User: The target is a bacterial HIT domain-containing protein: MTEDCLFCRIVAGSVPARVAHETDTVLAFHDINPQAPTHVLVIPKAHHRAVGDLDPVTAGAVLQAAHHVAKAEGLADDGYRLVFNTGRDGGQTVFHVHCHVLGGRSMTWPPG

The starting antibody Fv, numbered sequentially along each chain, is: VH: QVQLVQSGGGVVQPGRSLKLSCLASGYNFDEFFMNWVKQRPGRGLEWIGRILPGNDFIHYNQDFKDRFTISRDKSKNTLYLQMNSLRPEDTAVYYCARSLYYSLGDWGQGTLVTVSS VL: DIQMTQSPSTLSASVGDRVTITCKASENVEFLLSWYQQKPGKAPKLLIYGITYLETGVPSRFSGSGSGTDFTLTISSLQPDDFATYYCGQNYGLTLTFGQGTKVEVK

The predicted pose of the binder on its target:
């Protein structure tokens, strides 16, 4: 955990966020600059830099929470997209792993 | 301890170029947006742009994009501002600053650039 | 770009006074509003981020409030160290922009 990590500060409550869902190990909150009608970030509370650093239990918890958020946002029938941006070419700008839950519009292909 | 140590300023003639440096220490340089901010004498703050040193993500204030280029050398933990075709209105103190929590949390000491004939 | 308008431009006050500085944004900036303090010859210093959150080491006499487009910095009891220029800044738009500044000076 780093004191300078934006998402660690959100978990700690020292940076504001609009919380969508919370478990003992996972926090989900709305992206401040949404790219879709639903844009929620789902993170482990523990600091891990990227998806490749997650143990299987934590990775599963993040994905299950992402699906829970998608259902709660009414996206289960029409569909949604889950995205992990990883590293430079993946466009990662916050180095605390996060899953983007995107929905409420048609998601185009190709993704980038 | 986060430190941003600036250098590269001075007095230059109009139309010349100058490159400012900002040496960063005490944190992971690649992982935080770094910013340049201009302050003319007796004036307020004007944001020039920012770069994420680990990526090629650069955002510019449009007023500066034509003549100013932000870059970095990751191996030296150094942020740069290249200023071309300098004008008298570019006379200012230039600050580098690290983004924290959507704000400019750490600041360098500032570098004075004077453009006069 | 989002325009930030501060008032007043200059404020004369005495030690112990309650000081209030306002900042108005031309568009909703959500909670992405910060306050900075600058003394002559020095770099700006972050005081408050996210409208209300004090940066580490900032005295509790400083507080921030507001929402959306209207924001206030308050110094509950002005101290000698607080005579300075104060800027608001927003980071919601594509361009980070600052208010024009408010100079707080000795009455």
């Amino acid at each position: 955990m780093t004191e300078d990590c934006l998402f660690c500060r959100i978990v700690a409550g020292s940076v504001p966020a609009r919380v969508a869902h919370e478990t003992d190990t996972v926090l989900a909150f709305h992206d401040i600059n949404p790219q879709a009608p639903t844009h929620v970030l789902v993170i482990p509370k523990a600091h891990h830099r990227a998806v490749g650093d997650l143990d299987p239990v934590t990775a599963g918890a993040v994905l299950q929470a992402a699906h829970h958020v998608a259902k709660a946002e009414g996206l289960a029938d029409d569909g949604y997209r889950l995205v992990f941006n990883t590293g430079r070419d993946g466009g990662q700008t916050v180095f605390h792993v996060h899953c983007h839950v995107l929905g409420g519009r048609s998601m185009t292909w190709p993704p980038g | 301890q986060v430190q941003l140590v600036q250098s590269g300023g001075g007095v230059v003639q109009p139309g010349r170029s100058l490159k400012l440096s900002c040496l960063a220490s005490g944190y992971n340089f690649d992982e935080f947006f770094m910013n340049w901010v201009k302050q003319r004498p007796g004036r307020g703050l004007e944001w020039i742009g920012r770069i994420l040193p680990g990526n090629d993500f650069i955002h510019y204030n449009q007023d500066f994009k034509d003549r100013f280029t932000i870059s970095r050398d990751k191996s030296k933990n150094t942020l740069y501002l290249q200023m071309n075709s300098l004008r008298p209105e570019d006379t200012a103190v230039y600050y580098c600053a690290r983004s924290l929590y959507y704000s400019l949390g750490d600041w360098g000491q500032g570098t004075l650039v004077t453009v006069s004939s | 770009d989002i325009q930030m308008t501060q008032s007043p431009s200059t404020l004369s006050a005495s030690v112990g006074d309650r000081v209030t500085i306002t900042c108005k944004a031309s568009e909703n900036v959500e909670f992405l509003l910060s306050w900075y303090q600058q003394k002559p010859g020095k770099a700006p210093k972050l005081l408050i981020y996210g409208i209300t959150y004090l940066e580490t080491g900032v005295p509790s006499r400083f507080s921030g409030s507001g929402s959306g487009t209207d924001f206030t910095l308050t110094i509950s009891s002005l101290q000698p160290d607080d005579f300075a220029t104060y800027y608001c800044g927003q980071n919601y738009g594509l361009t980070l922009t600052f208010g024009q500044g408010t100079k707080v000076e000795v009455k």

Model: All structures and binding effects here are computed predictions, not experimental measurements.

User: The first trial is heavy N55L with light Y53F. Heavy Asn55 lies against target Arg88 and hydrogen-bonds to the Gln92 backbone, while light Tyr53 rests on target Ser14 and Pro16. What happens?

Model: The modelled interaction gets much weaker, so the starting design remains the current lead. No reliable pose emerges, leaving no contacts to explain the drop or assign it to either substitution.

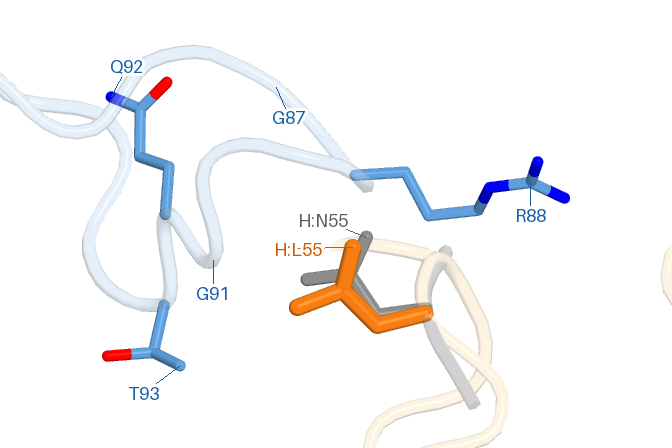
Heavy N55L near target Arg88 and Gln92, with the old side chain gray, the new one orange and target residues blue. Throughout, dashed lines are the polar contacts of just the one model drawn; a bond that most other predictions lack is treated as absent in the text.

User: What about heavy L52F/Y101F? Heavy Leu52 touches target Thr93. Heavy Tyr101 contacts target Asp4, Arg9 and Val15, hydrogen-bonding to Arg9 and the Glu3 backbone.

Model: This is a far better predicted binder and becomes the current lead. Heavy Phe52 reaches target Phe95 as well as Thr93. Heavy Phe101 gives up the hydrogen bonds but keeps the packing and adds target Leu6. Elsewhere, light Phe31 gains target Ala17 and heavy Asn55 loses its backbone bond. Broader hydrophobic contact probably outweighs the polar losses, though neither substitution can be credited alone.

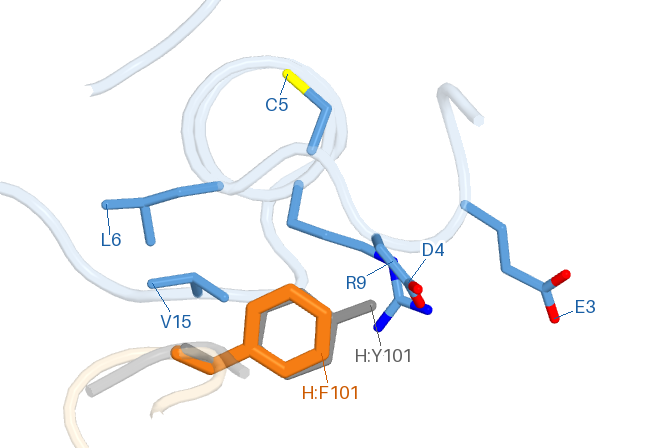
Heavy Y101F among target Glu3, Asp4, Leu6, Arg9 and Val15.

User: Next is heavy E31D/R98K. Heavy Glu31 forms a salt bridge with target Arg49 and touches Phe95; heavy Arg98 forms one with target Asp4.

Model: The pair is predicted to be very harmful, and the antibody cannot be placed with confidence. Both charges are preserved, so the salt bridges may depend on glutamate's reach, arginine's broad guanidinium group, or both.

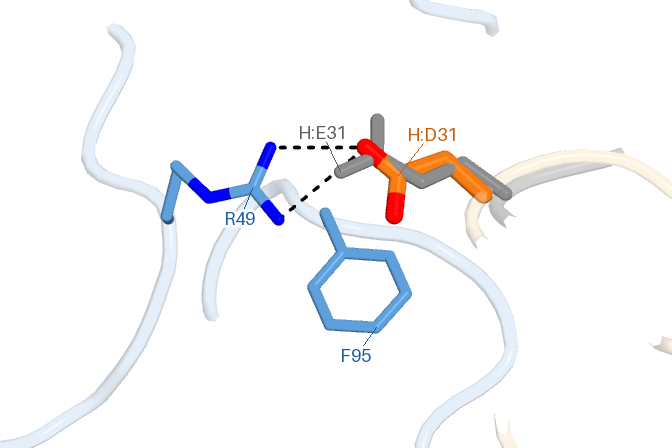
Heavy E31D beside target Arg49 and Phe95.

User: How does heavy F57L/Y102T fare? Heavy Phe57 covers target Gly91 and Thr93, and heavy Tyr102 meets target Leu6, Val15 and Ile32.

Model: It gives a much poorer predicted binder, without a dependable pose. Both rings give way to smaller side chains, so lost hydrophobic coverage is a plausible cause.

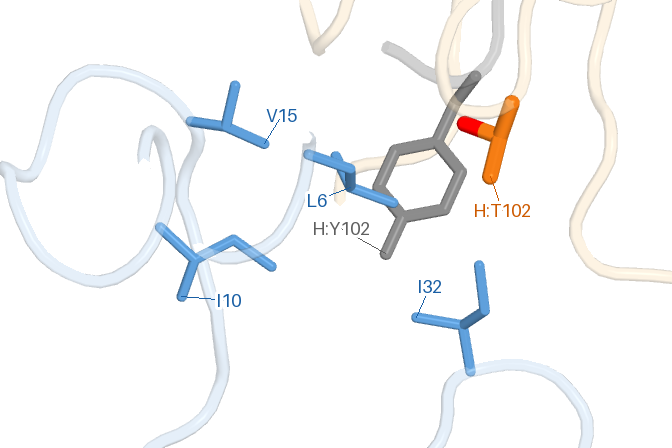
Heavy Y102T with target Leu6, Ile10, Val15 and Ile32.

User: And light E30D/L32I? Light Glu30 and Leu32 both lean on target Ile32.

Model: Predicted binding hardly moves, and the current lead stays. Light Ile32 still contacts target Ile32, light Asp30 only grazes target Arg18, and light Tyr92 loses its contact with target Ile32. This patch seems to tolerate looser packing.

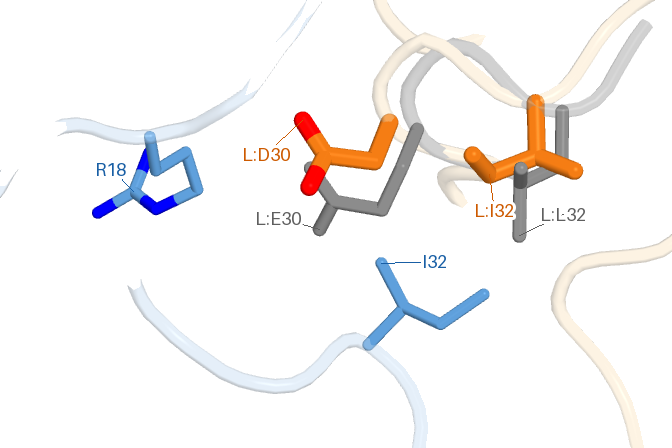
Light E30D/L32I near target Arg18 and Ile32.

User: Consider heavy F52H with light Y53H. Heavy Phe52 sits on target Thr93 and Phe95. Light Tyr53 contacts target Ser14 and Pro16 and, in this lead, hydrogen-bonds to the Gly13 backbone.

Model: The modelled interaction weakens sharply. Heavy His52 keeps target Thr93 and bonds to its backbone, but loses Phe95. Light His53 keeps its packing and bonds to the target Ser14 backbone instead, while heavy Asn55 regains its bond to target Gln92. The new hydrogen bonds apparently cannot compensate for smaller, more polar rings.

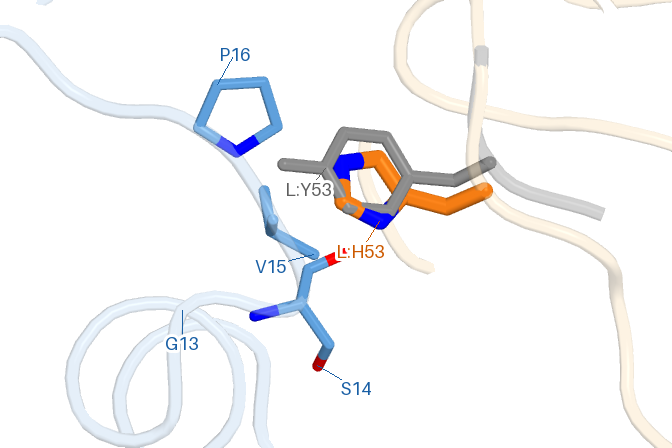
Light Y53H along target Gly13 to Pro16.

User: What does heavy G54F/N55L do? Heavy Gly54 just brushes target Arg88, and heavy Asn55 now only skims target Arg88 and Gly91 to Thr93.

Model: The pair is predicted to be helpful and is carried forward. Heavy Phe54 lies against target Gly87, Arg88 and Phe95, and heavy Leu55 against target Arg88 and Gly91. Heavy Phe57 loses its packing, but heavy Lys74 no longer sits near the like-charged target Arg88. The gain probably comes from covering this loop with nonpolar side chains. Heavy N55L also appeared in the first trial, so its surroundings and partner substitution seem to matter.

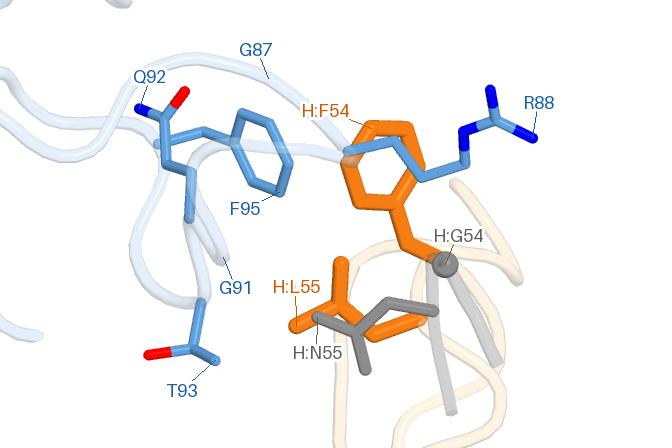
Heavy G54F/N55L with target Gly87, Arg88, Gly91 and Phe95.

User: Now light Y49F/Y53F. Light Tyr49, a framework residue, hydrogen-bonds to target Arg9 and the Ser14 backbone and touches Val15. Light Tyr53 rests on target Ser14 and Pro16.

Model: Removing both hydroxyls is predicted to be harmless, but the lead is unchanged. Light Phe53 packs as before, while light Phe49 retains only glancing contact. The lost hydrogen bonds may be worth little because water can replace them.

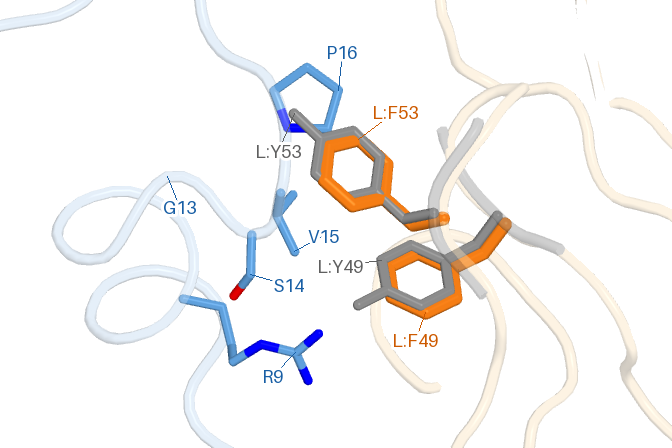
Light Y49F/Y53F beside target Arg9, Ser14, Val15 and Pro16.

User: What about light F31Y/Y53F? Light Phe31 contacts target Pro16, Ala17 and Ile32, with light Tyr53 on target Ser14 and Pro16.

Model: The modelled interaction is about as strong as before, and neither substitution is kept. Both rings hold the same partners, suggesting that their hydroxyls matter little in this setting.

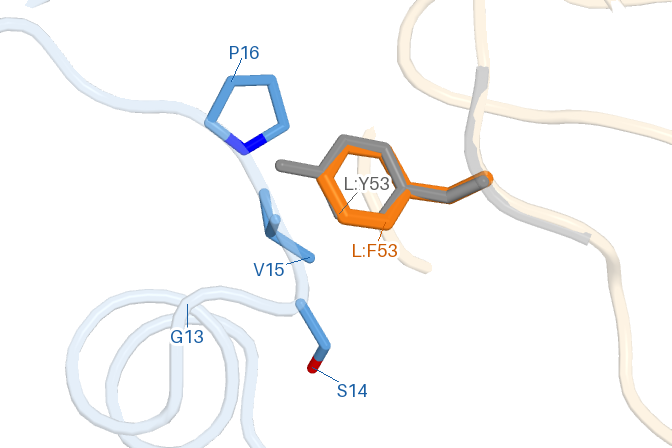
Light Y53F near target Ser14 and Pro16.

User: The next trial pairs heavy R98H with light F31V. Heavy Arg98 bridges to target Asp4, and light Phe31 spans target Pro16, Ala17 and Ile32.

Model: Predicted binding falls steeply, with no trustworthy pose. Histidine is shorter than arginine and mostly uncharged, and valine covers less than phenylalanine, so either could be responsible.

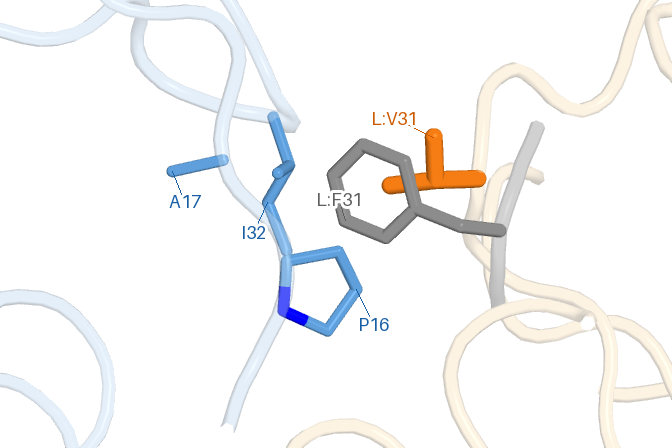
Light F31V with target Pro16, Ala17 and Ile32.

User: And heavy F52R/Y102W? Heavy Phe52 touches target Thr93 and Phe95, and heavy Tyr102 touches target Leu6 and Val15.

Model: This is a far poorer predicted binder, and its placement is uncertain. Arginine may bring charge to a spot that prefers a hydrophobic group, and tryptophan may be too bulky for tyrosine's space.

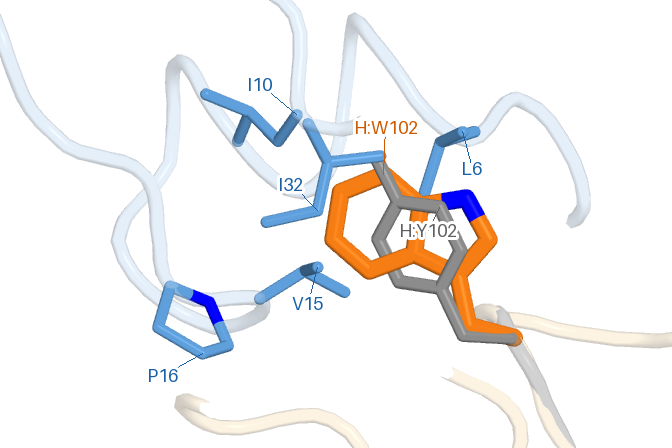
Heavy Y102W laid onto the earlier design's pose, near target Leu6, Val15 and Ile32.

User: What follows from heavy Y102E/S103G? Heavy Tyr102 lies on target Leu6 and Val15, while heavy Ser103 has no consistent target contact.

Model: The modelled interaction gets much weaker. Neither new residue holds a contact, light Phe31 loses target Ile32, and heavy Lys74 again approaches target Arg88. A carboxylate probably suits this hydrophobic patch poorly, and glycine may also loosen the loop.

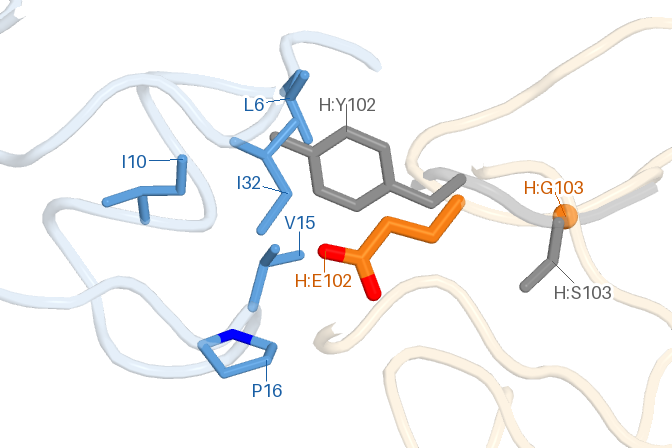
Heavy Y102E/S103G near target Leu6, Ile10, Val15 and Ile32.

User: Next comes heavy R98T with light Y92R. Heavy Arg98 pairs with target Asp4, and light Tyr92 leans on target Ile32.

Model: Together they are predicted to be strongly harmful. Heavy Thr98 makes no lasting contact, heavy Leu100 also loses target Asp4, and light Arg92 only skims target Ile32 and Asn33. Target Arg88 gains a bond to the heavy Phe54 backbone but also a like-charged neighbor, heavy Arg72. Losing the grip on target Asp4 is a likely contributor, though it is not isolated.

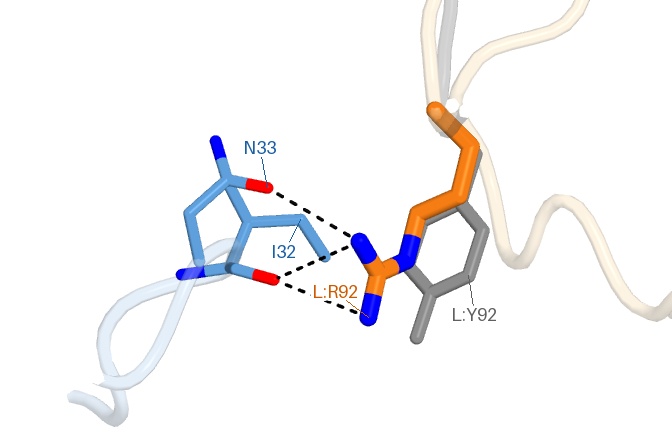
Light Y92R beside target Ile32 and Asn33.

User: How about light F31Y/G50T? Light Phe31 contacts target Pro16, Ala17 and Ile32, and light Gly50 scarcely reaches target Pro16.

Model: The modelled interaction gets stronger, making this the current lead. Light Thr50 sits against target Pro16. Light Tyr31 hydrogen-bonds to that proline's backbone and keeps target Pro16 and Ile32, though not Ala17. Light F31Y brought no gain alongside Y53F, so threonine may help through its own packing or by positioning the tyrosine.

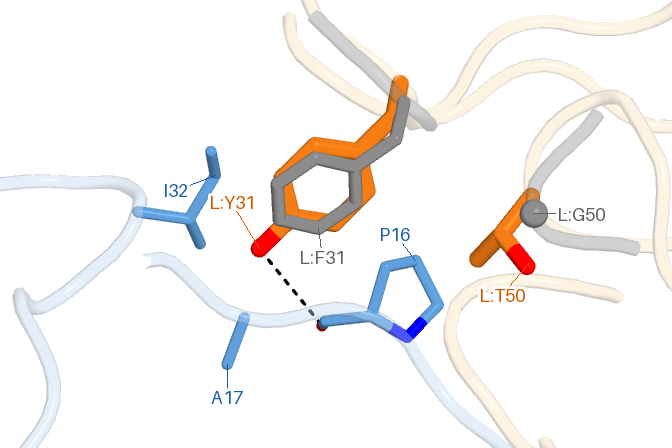
Light F31Y/G50T with target Pro16, Ala17 and Ile32.

User: What happens with light L32T/Y53F? Light Leu32 touches target Ile32, and light Tyr53 still covers target Ser14 and Pro16.

Model: Predicted binding stays level, so the lead stands. Light Thr32 nearly loses target Ile32, and light Tyr49 loses its bond to target Ser14. Meanwhile, light Phe53 adds target Gly13, light Tyr31 adds target Ala17, and the light Gly93 backbone bonds to target Asn33. These small shifts may cancel out.

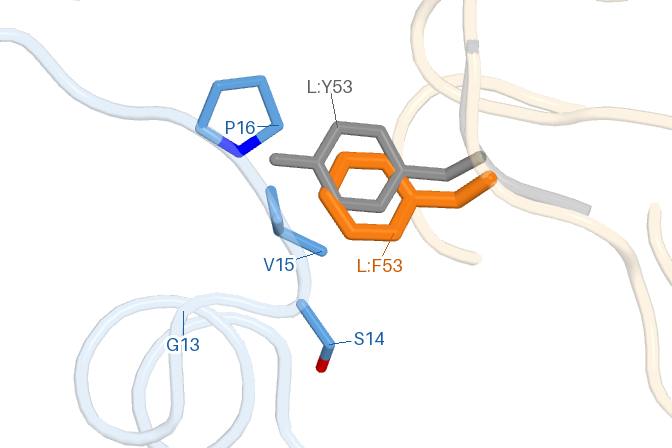
Light Y53F beside target Gly13, Ser14 and Pro16.

User: How does heavy R98N/F101I compare? Heavy Arg98 makes the salt bridge with target Asp4, and heavy Phe101 nestles among target Asp4, Leu6, Arg9 and Val15.

Model: It is a much poorer predicted binder, with a pose too uncertain to show new contacts. Neutral asparagine cannot form a salt bridge, and isoleucine lacks the ring's broad face, so either may loosen the hold around target Asp4.

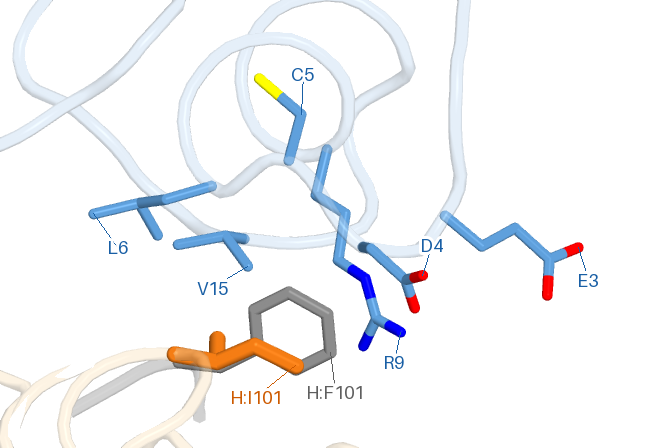
Heavy F101I among target Asp4, Leu6, Arg9 and Val15.

User: And light Y49F/Y53F on the current lead? Light Tyr49 hydrogen-bonds to target Arg9 and the Ser14 backbone; light Tyr53 contacts target Ser14 and Pro16.

Model: The pair is again predicted to be harmless and is not adopted. Light Phe49 makes only faint contact, light Phe53 keeps its partners, and heavy Asn28 picks up target Met1. Both hydroxyls again look dispensable.

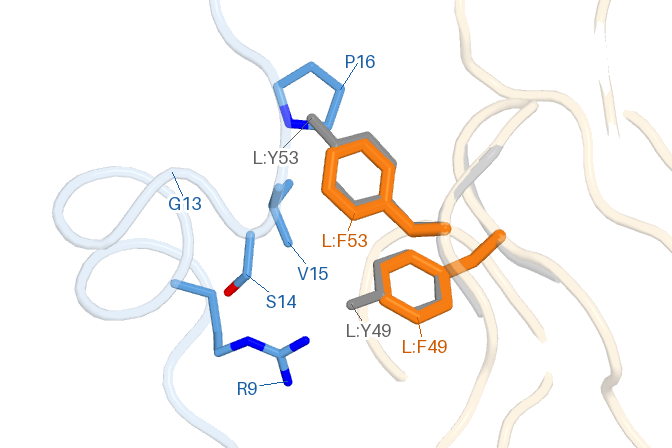
Light Y49F/Y53F near target Arg9, Ser14, Val15 and Pro16.

User: What about heavy F54V with light Y53W? Heavy Phe54 covers target Gly87, Arg88 and Phe95, and light Tyr53 lies on target Ser14 and Pro16.

Model: The modelled interaction gets far weaker. Heavy Val54 reaches only target Arg88, and light Trp53 trades target Pro16 for Gly13. Light Leu32 loses target Ile32, while light Tyr49 gains target Val15 but drops its bond to Ser14. Reduced coverage of target Phe95, Pro16 or both is a likely cause.

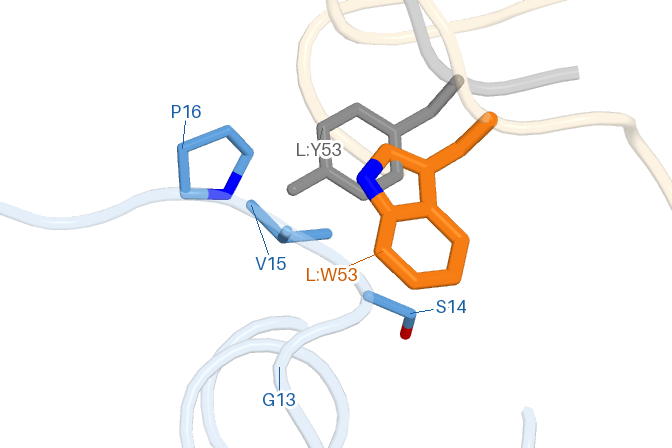
Light Y53W beside target Gly13, Ser14, Val15 and Pro16.

User: Which design is best overall?

Model: It combines heavy L52F/G54F/N55L/Y101F with light F31Y/G50T and is a far better predicted binder than the start, with a confidently modelled interface. Its sequence is: VH: QVQLVQSGGGVVQPGRSLKLSCLASGYNFDEFFMNWVKQRPGRGLEWIGRIFPFLDFIHYNQDFKDRFTISRDKSKNTLYLQMNSLRPEDTAVYYCARSLFYSLGDWGQGTLVTVSS VL: DIQMTQSPSTLSASVGDRVTITCKASENVEYLLSWYQQKPGKAPKLLIYTITYLETGVPSRFSGSGSGTDFTLTISSLQPDDFATYYCGQNYGLTLTFGQGTKVEVK

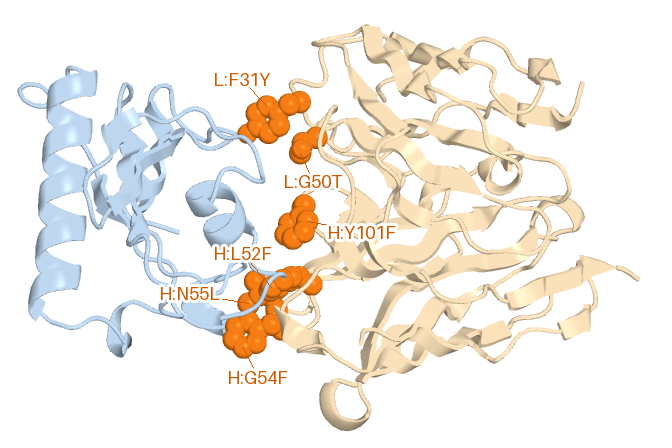
The whole final complex, with the target pale blue, the binder pale orange and side chains that differ from the start as orange spheres.

User: What does this target want from a binder?

Model: The predictions favor broad nonpolar coverage: phenylalanines at heavy 52 and 54, with Leu55, over target Arg88, Thr93 and Phe95, and heavy Phe101 and Tyr102 against target Leu6 and Val15. They also favor keeping the salt bridges from heavy Arg98 to target Asp4 and, on thinner evidence, from heavy Glu31 to target Arg49. Around target Pro16, they prefer light Tyr31 together with Thr50, plus tyrosine or phenylalanine at light 53. Light 30, 32 and 49 appear to tolerate modest changes.

Substitutions always came in pairs, so lessons about single positions remain inferences. Within that limit, the predictions argue against replacing heavy Arg98, even with lysine, swapping the interface rings for smaller or charged side chains, and enlarging heavy 102 or light 53 to tryptophan.